The target was a DUF6894 domain-containing protein from Pseudomonadota.

Target sequence: MPLYFFDIYNDETTEDDNGIELADSEAALKRARAEAQNLAAESIREHGHLILDHRIVVRDGNGATIGEVRFDEAVEVRQSGGKSEPRRS

Starting antibody Fv: VH: EVQLVQSGPELKKPGASVKVSCKASGYSFSLYLINWVRQAPGQGLEWMGWIDPFDGKPTYADDFKGRFVFSLDTSVSTAYLQISSLKAEDTAVYYCERPYAPDNWGQGTLVTVSS VL: DIQVTQSPSSLSASVGDRVTITCITSTDVKNNLNWYQQKPGKVPKLLISGASKLRPGVPSRFSGSGSGTDFTLTISSLQPEDVATYYCLQHDSSSWTFGQGTKVEIK

In silico complex, binder last:
Amino acid sequence: MPLYFFDIYNDETTEDDNGIELADSEAALKRARAEAQNLAAESIREHGHLILDHRIVVRDGNGATIGEVRFDEAVEVRQSGGKSEPRRS
Amino acid sequence: EVQLVQSGPELKKPGASVKVSCKASGYSFSLYLINWVRQAPGQGLEWMGWIDPFDGKPTYADDFKGRFVFSLDTSVSTAYLQISSLKAEDTAVYYCERPYAPDNWGQGTLVTVSS
Amino acid sequence: DIQVTQSPSSLSASVGDRVTITCITSTDVKNNLNWYQQKPGKVPKLLISGASKLRPGVPSRFSGSGSGTDFTLTISSLQPEDVATYYCLQHDSSSWTFGQGTKVEIK
């Protein structure tokens, strides 16, 4: 299975030096989305903020970026009485 | 700050079992693998395998398929290594490690197996 | 599966000497090779990742080079605090392998 790397850009920068094997890029992006949701919740609990351009960047085994998951993409942010707006990576 | 805190040293007789714990803090437990690494006295590092907290699935190095079991309790961000049917050659320091940058190692757990 | 041969197994050098340690892998691991330092009685510490990326806080006298199957750790000017055992680790898939280690001592 291909090797994927997850770099985290939040209040710190955490570069993934070892990676993990996953079935494909879709599995890697799904994992990144689930973890971005978790990190967003932690940021609110521990620091009282949500910084919407915090993100996880997924790289493949050749070092190519295959995608990113921004916190504003991983969570839905709405104002009262408004419709949600889709977020893009 | 990332920390991995392991349970204390164990003295066991051959044939017994041991369970080493590794409590993680300071990072998202579900995103990163937990490696287990063995170091027998005076010897080098041996990669034993990992467990993936995302789905709970372990991967074992060939020499560690059998008596060695990795497990998790994600509610307390803790990984476990269980060794059954202990043998004298299982005497070693056992490390848990988060492999991503920056890497972080537990302090190690000495397991001594002697009659 | 992937074999890692680290050499030498030990060396003794003087303060200020250039020290070179090699790792050879049985198959192409690209840049998926790390170098670790373990001082006596301490836990291992990552020095270099991705074959050549020096980790924050690691002295610049340490460097890594190579790709594919042949990798080198260099200490440009050995210091007394560099007495340790050094290990490479290949991590190019679900089959990770440490080298046997190189013990570095001061004459």
């Amino acid at each position: 299975m291909p090797l994927y790397f997850f770099d985290i850009y939040n209040d710190e920068t955490t570069e993934d030096d070892n990676g993990i094997e996953l079935a494909d890029s879709e599995a890697a992006l799904k994992r990144a989305r689930a973890e971005a949701q978790n990190l967003a919740a932690e940021s609110i609990r521990e620091h009282g903020h949500l910084i919407l351009d915090h993100r996880i960047v997924v790289r493949d085994g050749n070092g190519a970026t295959i995608g990113e998951v921004r916190f504003d993409e991983a969570v839905e942010v709405r104002q009262s009485g408004g419709k949600s707006e889709p977020r893009r990576s | 700050e990332v920390q991995l805190v392991q349970s204390g040293p164990e003295l066991k007789k051959p044939g017994a079992s041991v369970k080493v714990s590794c409590k993680a803090s300071g990072y998202s437990f579900s995103l990163y693998l937990i490696n287990w690494v063995r170091q027998a006295p005076g010897q080098g590092l041996e990669w034993m395998g990992w467990i993936d907290p995302f789905d709970g699935k372990p991967t074992y190095a060939d020499d560690f398929k059998g008596r060695f079991v990795f497990s998790l309790d994600t509610s307390v961000s803790t990984a476990y290594l269980q060794i059954s049917s202990l043998k004298a050659e299982d005497t070693a320091v056992y490390y848990c490690e988060r492999p991503y940058a920056p890497d972080n190692w537990g302090q190690g757990t000495l397991v001594t197996v002697s009659s | 599966d992937i074999q890692v041969t680290q050499s030498p197994s030990s060396l003794s050098a003087s303060v200020g000497d250039r020290v070179t340690i090699t790792c050879i892998t049985s198959t192409d691991v690209k840049n998926n090779l790390n170098w670790y330092q373990q001082k006596p009685g301490k836990v291992p510490k990552l020095l270099i990742s991705g074959a050549s990326k020096l980790r924050p806080g690691v002295p610049s006298r340490f460097s890594g080079s190579g790709s594919g199957t042949d990798f080198t750790l260099t200490i440009s000017s050995l210091q007394p605090e560099d007495v340790a055992t050094y290990y490479c680790l290949q991590h190019d898939s679900s089959s990770w392998t440490f080298g046997q280690g190189t013990k570095v001592e001061i004459k």

Every structure and binding outcome described here was computed, not measured.

The first design put VH Y32A+D52Y into the starting Fv, in CDR-H1 and CDR-H2 (numbering runs sequentially along each chain). The starting Fv had no reliable placement on the target, so neither old residue had assignable contacts. For this binder, the pair was predicted to hinder binding. The mutant's placement was also uncertain, leaving the loss unexplained, and the starting Fv remained the incumbent.

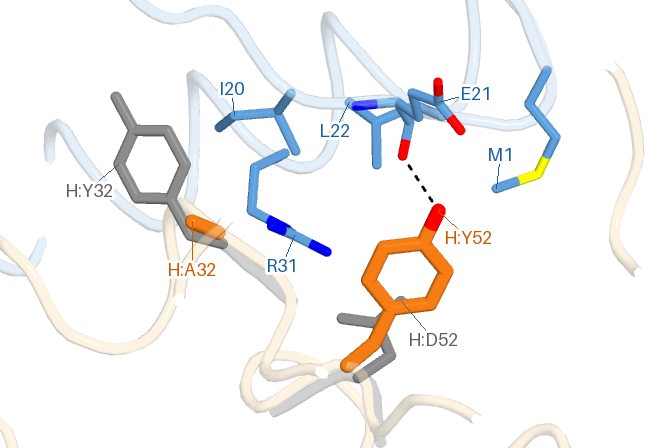
VH Y32A+D52Y near target Met1, Ile20, Glu21, Leu22 and Arg31, with the old binder overlaid on the new pose, old side chains gray, new ones orange and target residues blue. Only one of the repeated predictions is pictured each time, with dashes for its possible hydrogen bonds; the description keeps to bonds found in a majority of the models.

VL S94G removed a CDR-L3 serine side chain whose contacts were unknown. Placed in the incumbent, it left predicted binding about where it was, and it was not kept. VL Gly94 grazed target Glu21, probably too lightly to matter.

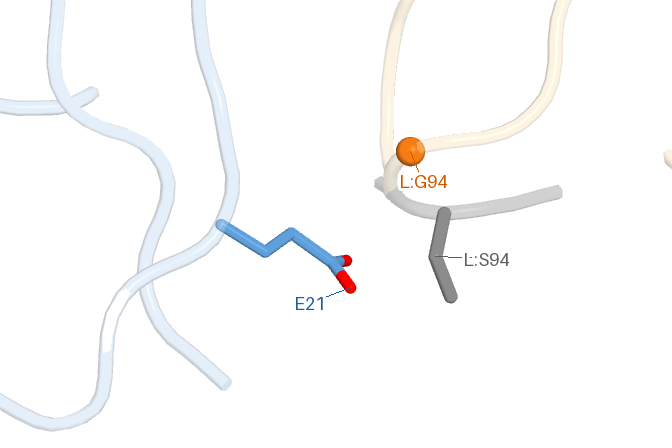
VL S94G beside target Glu21.

VL H91Q exchanged a CDR-L3 histidine, also without known partners, for a flexible amide. The model suggested that this was unfavorable to binding. No dependable complex emerged to show what the imidazole ring had offered that glutamine could not.

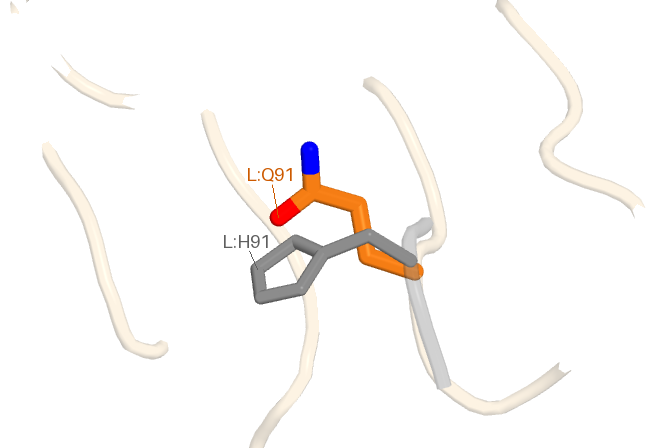
VL H91Q, with the old binder overlaid on the new pose and no target residue close enough to draw.

VH D52K reversed the charge of the CDR-H2 aspartate, whose contacts were still undefined. In this binder, it was predicted to weaken binding, and the placement stayed unresolved. Both designs that removed VH Asp52 had lost ground, hinting that a small or acidic side chain suited the position, although only this one tested it alone.

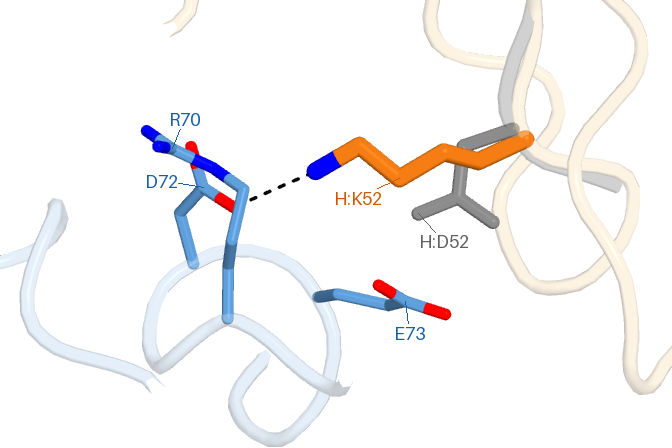
VH D52K near target Arg70, Asp72 and Glu73, with the old binder overlaid on the new pose.

VL W96F put a smaller aromatic ring in CDR-L3, replacing a tryptophan with no assignable contacts. It shifted predicted binding favorably, and this design became the incumbent. The Fv now had a defined placement, yet VL Phe96 made no consistent contact with the target. The benefit was presumably indirect, perhaps through the way the neighboring loops packed together.

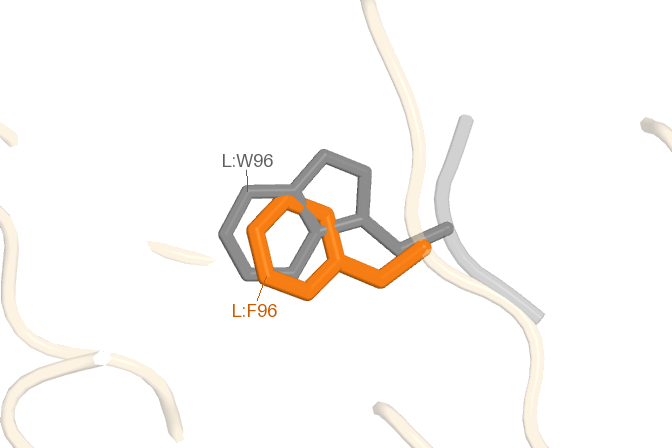
VL W96F, with the old binder overlaid on the new pose and no target residue within drawing range.

VH L31K changed a CDR-H1 leucine that lay against target Phe6 and Glu35 and hydrogen-bonded through its backbone to target Arg31. The mutation appeared strongly unfavorable to modelled binding. The Fv lost its defined placement. Lysine might have paired with the glutamate, but a charge was probably a poor substitute for nonpolar packing on the phenyl ring, especially next to an arginine.

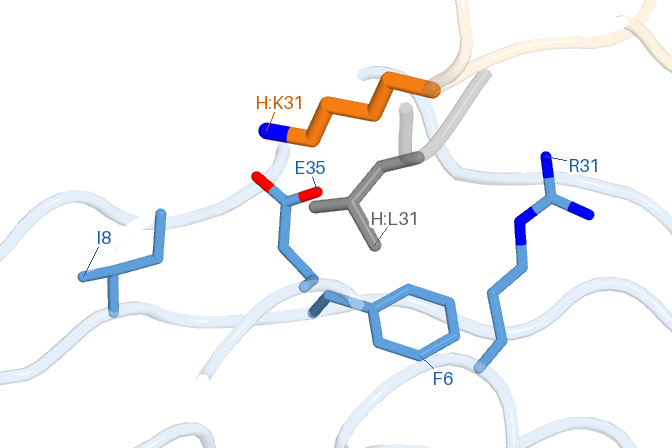
VH L31K among target Phe6, Ile8, Arg31 and Glu35.

VH S28G+L31M altered that same leucine along with a CDR-H1 serine that touched and hydrogen-bonded to target Glu35. For this binder, the pair was expected to hinder binding. No new contacts could be trusted. Glycine lacked the bonding hydroxyl, and methionine, though nonpolar, lacked leucine's branched shape, so either could have been responsible.

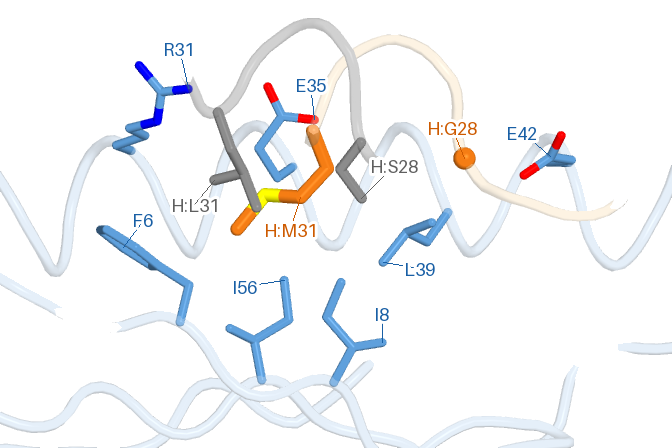
VH S28G+L31M with target Phe6, Ile8, Arg31, Glu35, Leu39, Glu42 and Ile56.

VH F54E+P99T replaced a CDR-H2 phenylalanine resting on target Lys30, Arg31 and Ala34, and a CDR-H3 proline whose backbone hydrogen-bonded to target Asn18. In the incumbent, the pair shifted predicted binding sharply for the worse. The complex became indeterminate. The basic target patch may have needed a ring across its aliphatic surfaces more than an opposite charge, or CDR-H3 may have needed proline's rigidity.

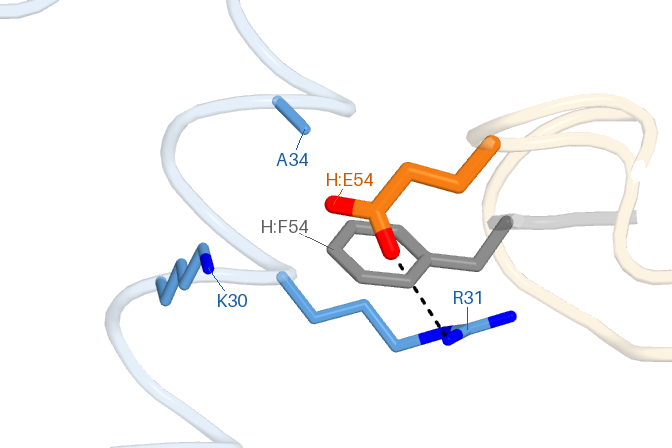
VH F54E beside target Lys30, Arg31 and Ala34.

VH Y100H changed the CDR-H3 tyrosine that spanned target Leu3, Asn18, Ile20 and Glu21. By the prediction, this was unfavorable to binding. The mutant could not be placed reliably. Histidine's smaller, more polar ring probably covered the target's leucine and isoleucine less well.

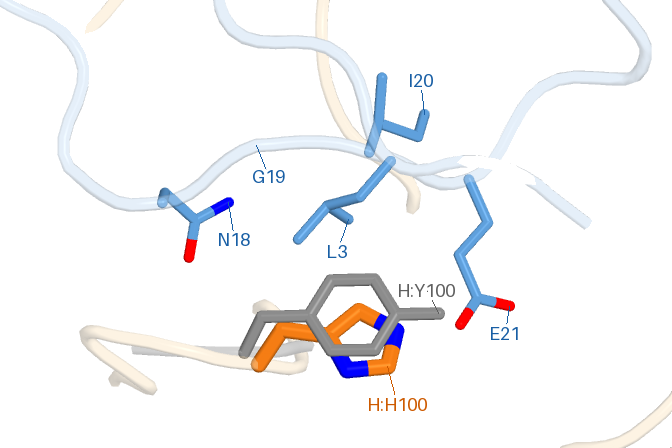
VH Y100H with target Leu3, Asn18, Gly19, Ile20 and Glu21.

VH Y32L+P99N removed a CDR-H1 tyrosine that hydrogen-bonded to target Asp16 and lay against it and target Gly19, together with the proline bonded to target Asn18. For this binder, the combination was computed to impair binding.

VH Leu32 still touched target Asp16 but had no hydroxyl to bond with it. VH Asn99 made a backbone-to-backbone hydrogen bond with target Asp17, and both touched and hydrogen-bonded to target Asn18. The Fv shifted, bringing VH Ser28, Leu31 and Tyr100 against target Leu39, Ile8 and Thr14, respectively. Meanwhile, VH Arg98 left target Asn18, and VH Tyr100 left target Ile20 and Glu21. The added contacts apparently did not repay those lost.

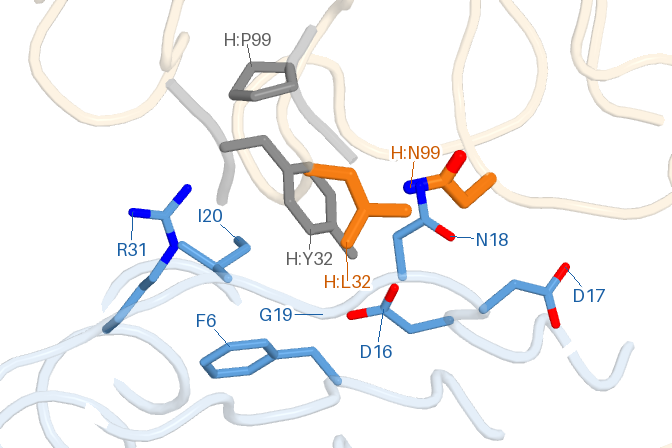
VH Y32L+P99N with target Phe6, Asp16, Asp17, Asn18, Gly19, Ile20 and Arg31.

VH L33S shortened a CDR-H1 leucine that sat against target Ile20. Placed in the incumbent, it lowered predicted binding substantially. No settled placement remained. A small, polar serine probably could not replace the hydrophobic contact between the two branched side chains.

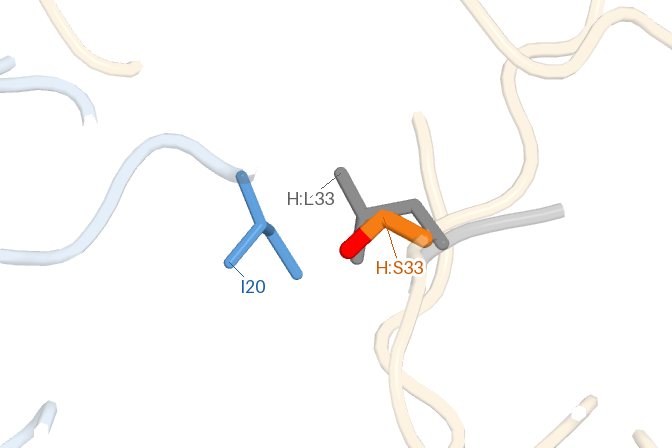
VH L33S beside target Ile20.

VH L33E+Y100D put acids in place of the leucine and tyrosine that shared target Ile20, the tyrosine also reaching target Leu3, Asn18 and Glu21. The pair seemed highly unfavorable to computed binding. It gave no credible complex. Two carboxylates were likely ill-suited to a nonpolar patch bordered by a glutamate, though their separate costs were unknown.

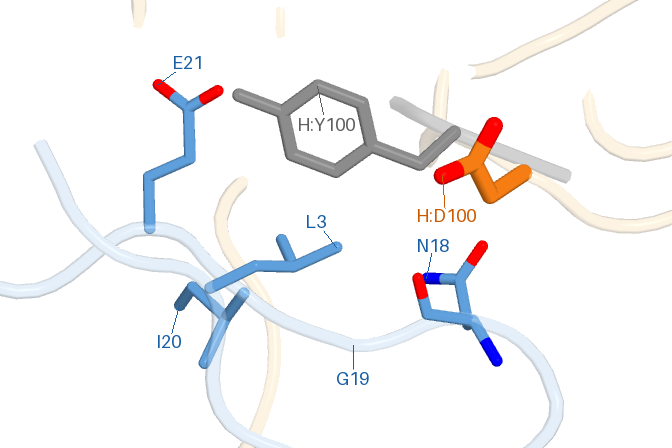
VH Y100D with target Leu3, Asn18, Gly19, Ile20 and Glu21.

VH S30P replaced a CDR-H1 serine that only brushed target Arg31, Glu35 and Asn38. For this binder, it was predicted to be roughly binding-neutral, and it was not retained. VH Pro30 rested on target Glu35 and made a backbone hydrogen bond to target Arg31. The position evidently tolerated a rigid residue, but the closer contacts brought no clear gain.

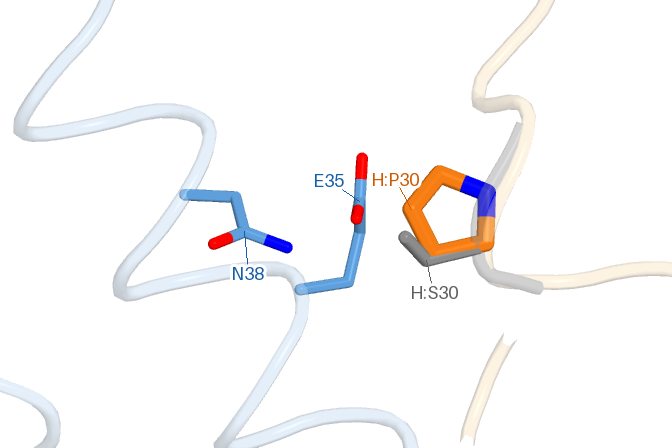
VH S30P near target Glu35 and Asn38.

VH P99I+N104R changed two CDR-H3 residues facing target Asn18: the proline bonded to it through the backbone, and the asparagine just reached it. Added to the incumbent, the pair caused a large unfavorable shift in predicted binding. The placement became uncertain. Every design lacking VH Pro99 had fared worse, consistent with a role in shaping the loop, but each carried a second mutation, here a bulky, charged arginine.

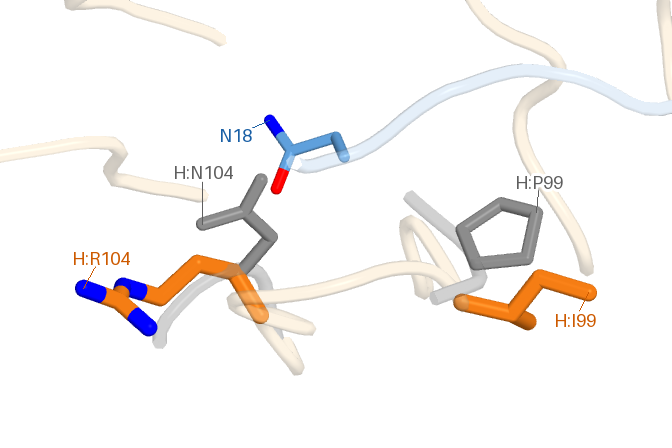
VH P99I+N104R around target Asn18.

VH F54Y added a hydroxyl to the ring lying on target Lys30, Arg31 and Ala34. It seemed inconsequential for modelled binding, and the incumbent stood. VH Tyr54 met the same three residues, suggesting that the ring supplied the packing and the hydroxyl added little.

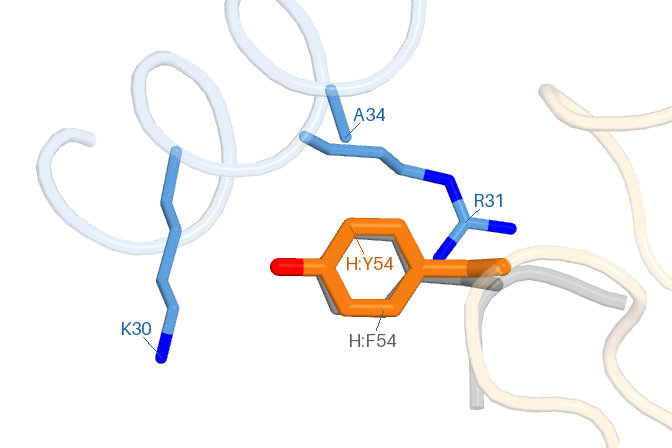
VH F54Y beside target Lys30, Arg31 and Ala34.

VH Y32D replaced the tyrosine that bonded to target Asp16 and covered target Gly19. In this binder, it was predicted to hinder binding. The model gave no firm placement. Repulsion from target Asp16 may have contributed, but loss of the ring and its hydroxyl would also fit the earlier designs with alanine and leucine here.

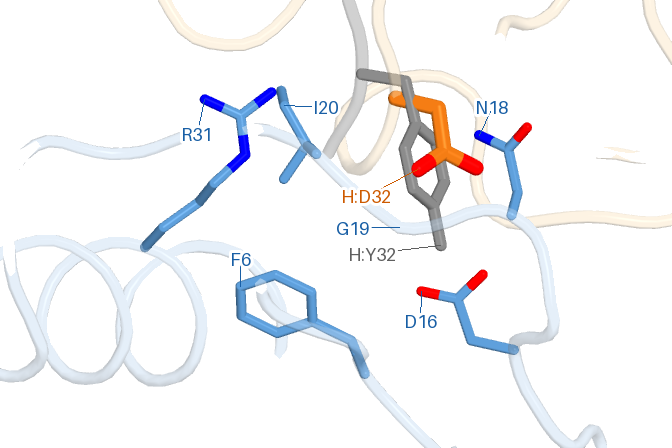
VH Y32D with target Phe6, Asp16, Asn18, Gly19, Ile20 and Arg31.

VH P102A + VL S94G changed a CDR-H3 proline and the CDR-L3 serine, neither of which consistently touched the target. Placed in the incumbent, the pair shifted predicted binding strongly for the better, and both were carried forward alongside VL W96F.

VH Ala102 settled against target Asp17 and Asn18, with a backbone hydrogen bond to the latter. VH Ala101 gained a backbone-to-backbone bond with target Asn18, and the VH Ser30 backbone bonded to target Arg31. VL Gly94 merely skimmed target Met1. Replacing proline freed a backbone amide and may have let CDR-H3 fit closer to the target loop. The contacts thus pointed to VH P102A, but VL S94G had been tested alone only before VL W96F was adopted, so its share remained open.

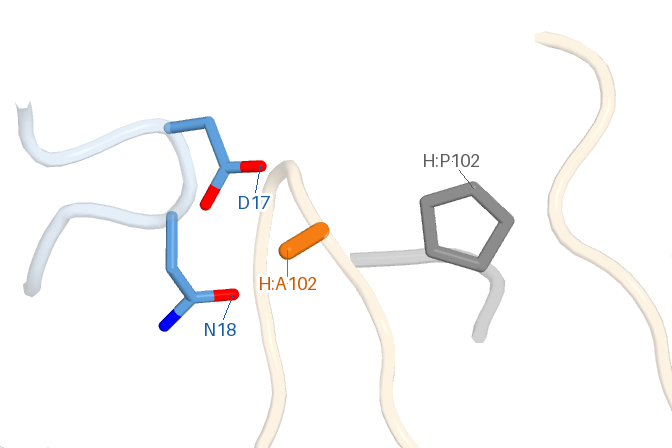
VH P102A beside target Asp17 and Asn18, with the old binder overlaid on the new pose.

VH P58T+D103S replaced a CDR-H2 proline with no persistent target contact and a CDR-H3 aspartate that grazed target Asn18. The pair appeared favorable to predicted binding, and this design became the incumbent. VH Thr58 likewise made no lasting contact, while the VH Ser103 backbone hydrogen-bonded to target Asn18, and VL Arg55 in CDR-L2 gained a salt bridge with target Asp17. Removing a negative charge near this acidic loop may have eased the approach and freed the arginine, although neither mutation was tested alone.

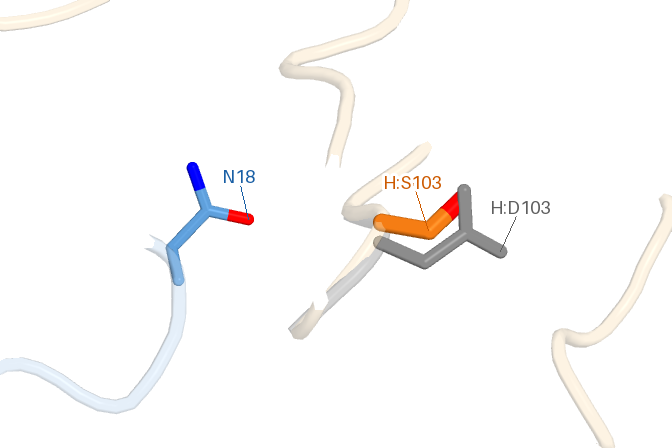
VH D103S beside target Asn18.

The best design overall therefore carried VH P58T+P102A+D103S and VL S94G+W96F. It was predicted to bind far better than the starting Fv, with a confidently modelled interface.

Its sequence: VH: EVQLVQSGPELKKPGASVKVSCKASGYSFSLYLINWVRQAPGQGLEWMGWIDPFDGKTTYADDFKGRFVFSLDTSVSTAYLQISSLKAEDTAVYYCERPYAASNWGQGTLVTVSS VL: DIQVTQSPSSLSASVGDRVTITCITSTDVKNNLNWYQQKPGKVPKLLISGASKLRPGVPSRFSGSGSGTDFTLTISSLQPEDVATYYCLQHDSGSFTFGQGTKVEIK

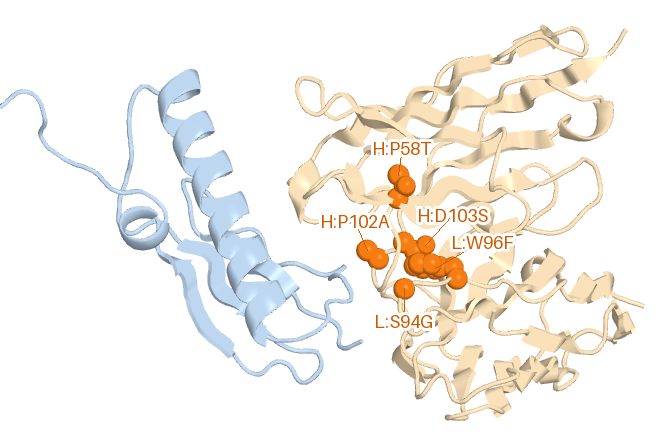
The whole final complex, with the target pale blue, the binder pale orange and side chains that differ from the start as orange spheres.

The predictions favored a binder that fitted the CDR-H3 backbone around target Asn18. VH Pro99, Ala101, Ala102 and Ser103 all made backbone hydrogen bonds to it, with VH Arg98 packed alongside. Small, uncharged residues at VH 101 to 103 appeared to suit that fit.

They also favored nonpolar and aromatic packing: VH Leu31 on target Phe6, VH Leu33 on target Ile20, VH Tyr100 across target Leu3 and Asn18 through Glu21, and phenylalanine or tyrosine at VH 54 against the target helix at Arg31 and Ala34. The target's charged residues had matching partners, with hydrogen bonds from VH Ser28 to Glu35, VH Tyr32 to Asp16 and VL His91 to Glu21, and salt bridges from VH Asp52 to Arg31 and VL Arg55 to Asp17. At VL 96, phenylalanine was preferred to tryptophan despite making no steady contact.

The predictions argued most strongly against charged or polar replacements for VH Leu31 and Leu33. They also disfavored giving up VH Tyr32, Asp52 or Tyr100, or VL His91. Replacing VH Ser28 or Pro99, or putting an acid at VH 54, looked risky too, though that evidence came only from paired mutations.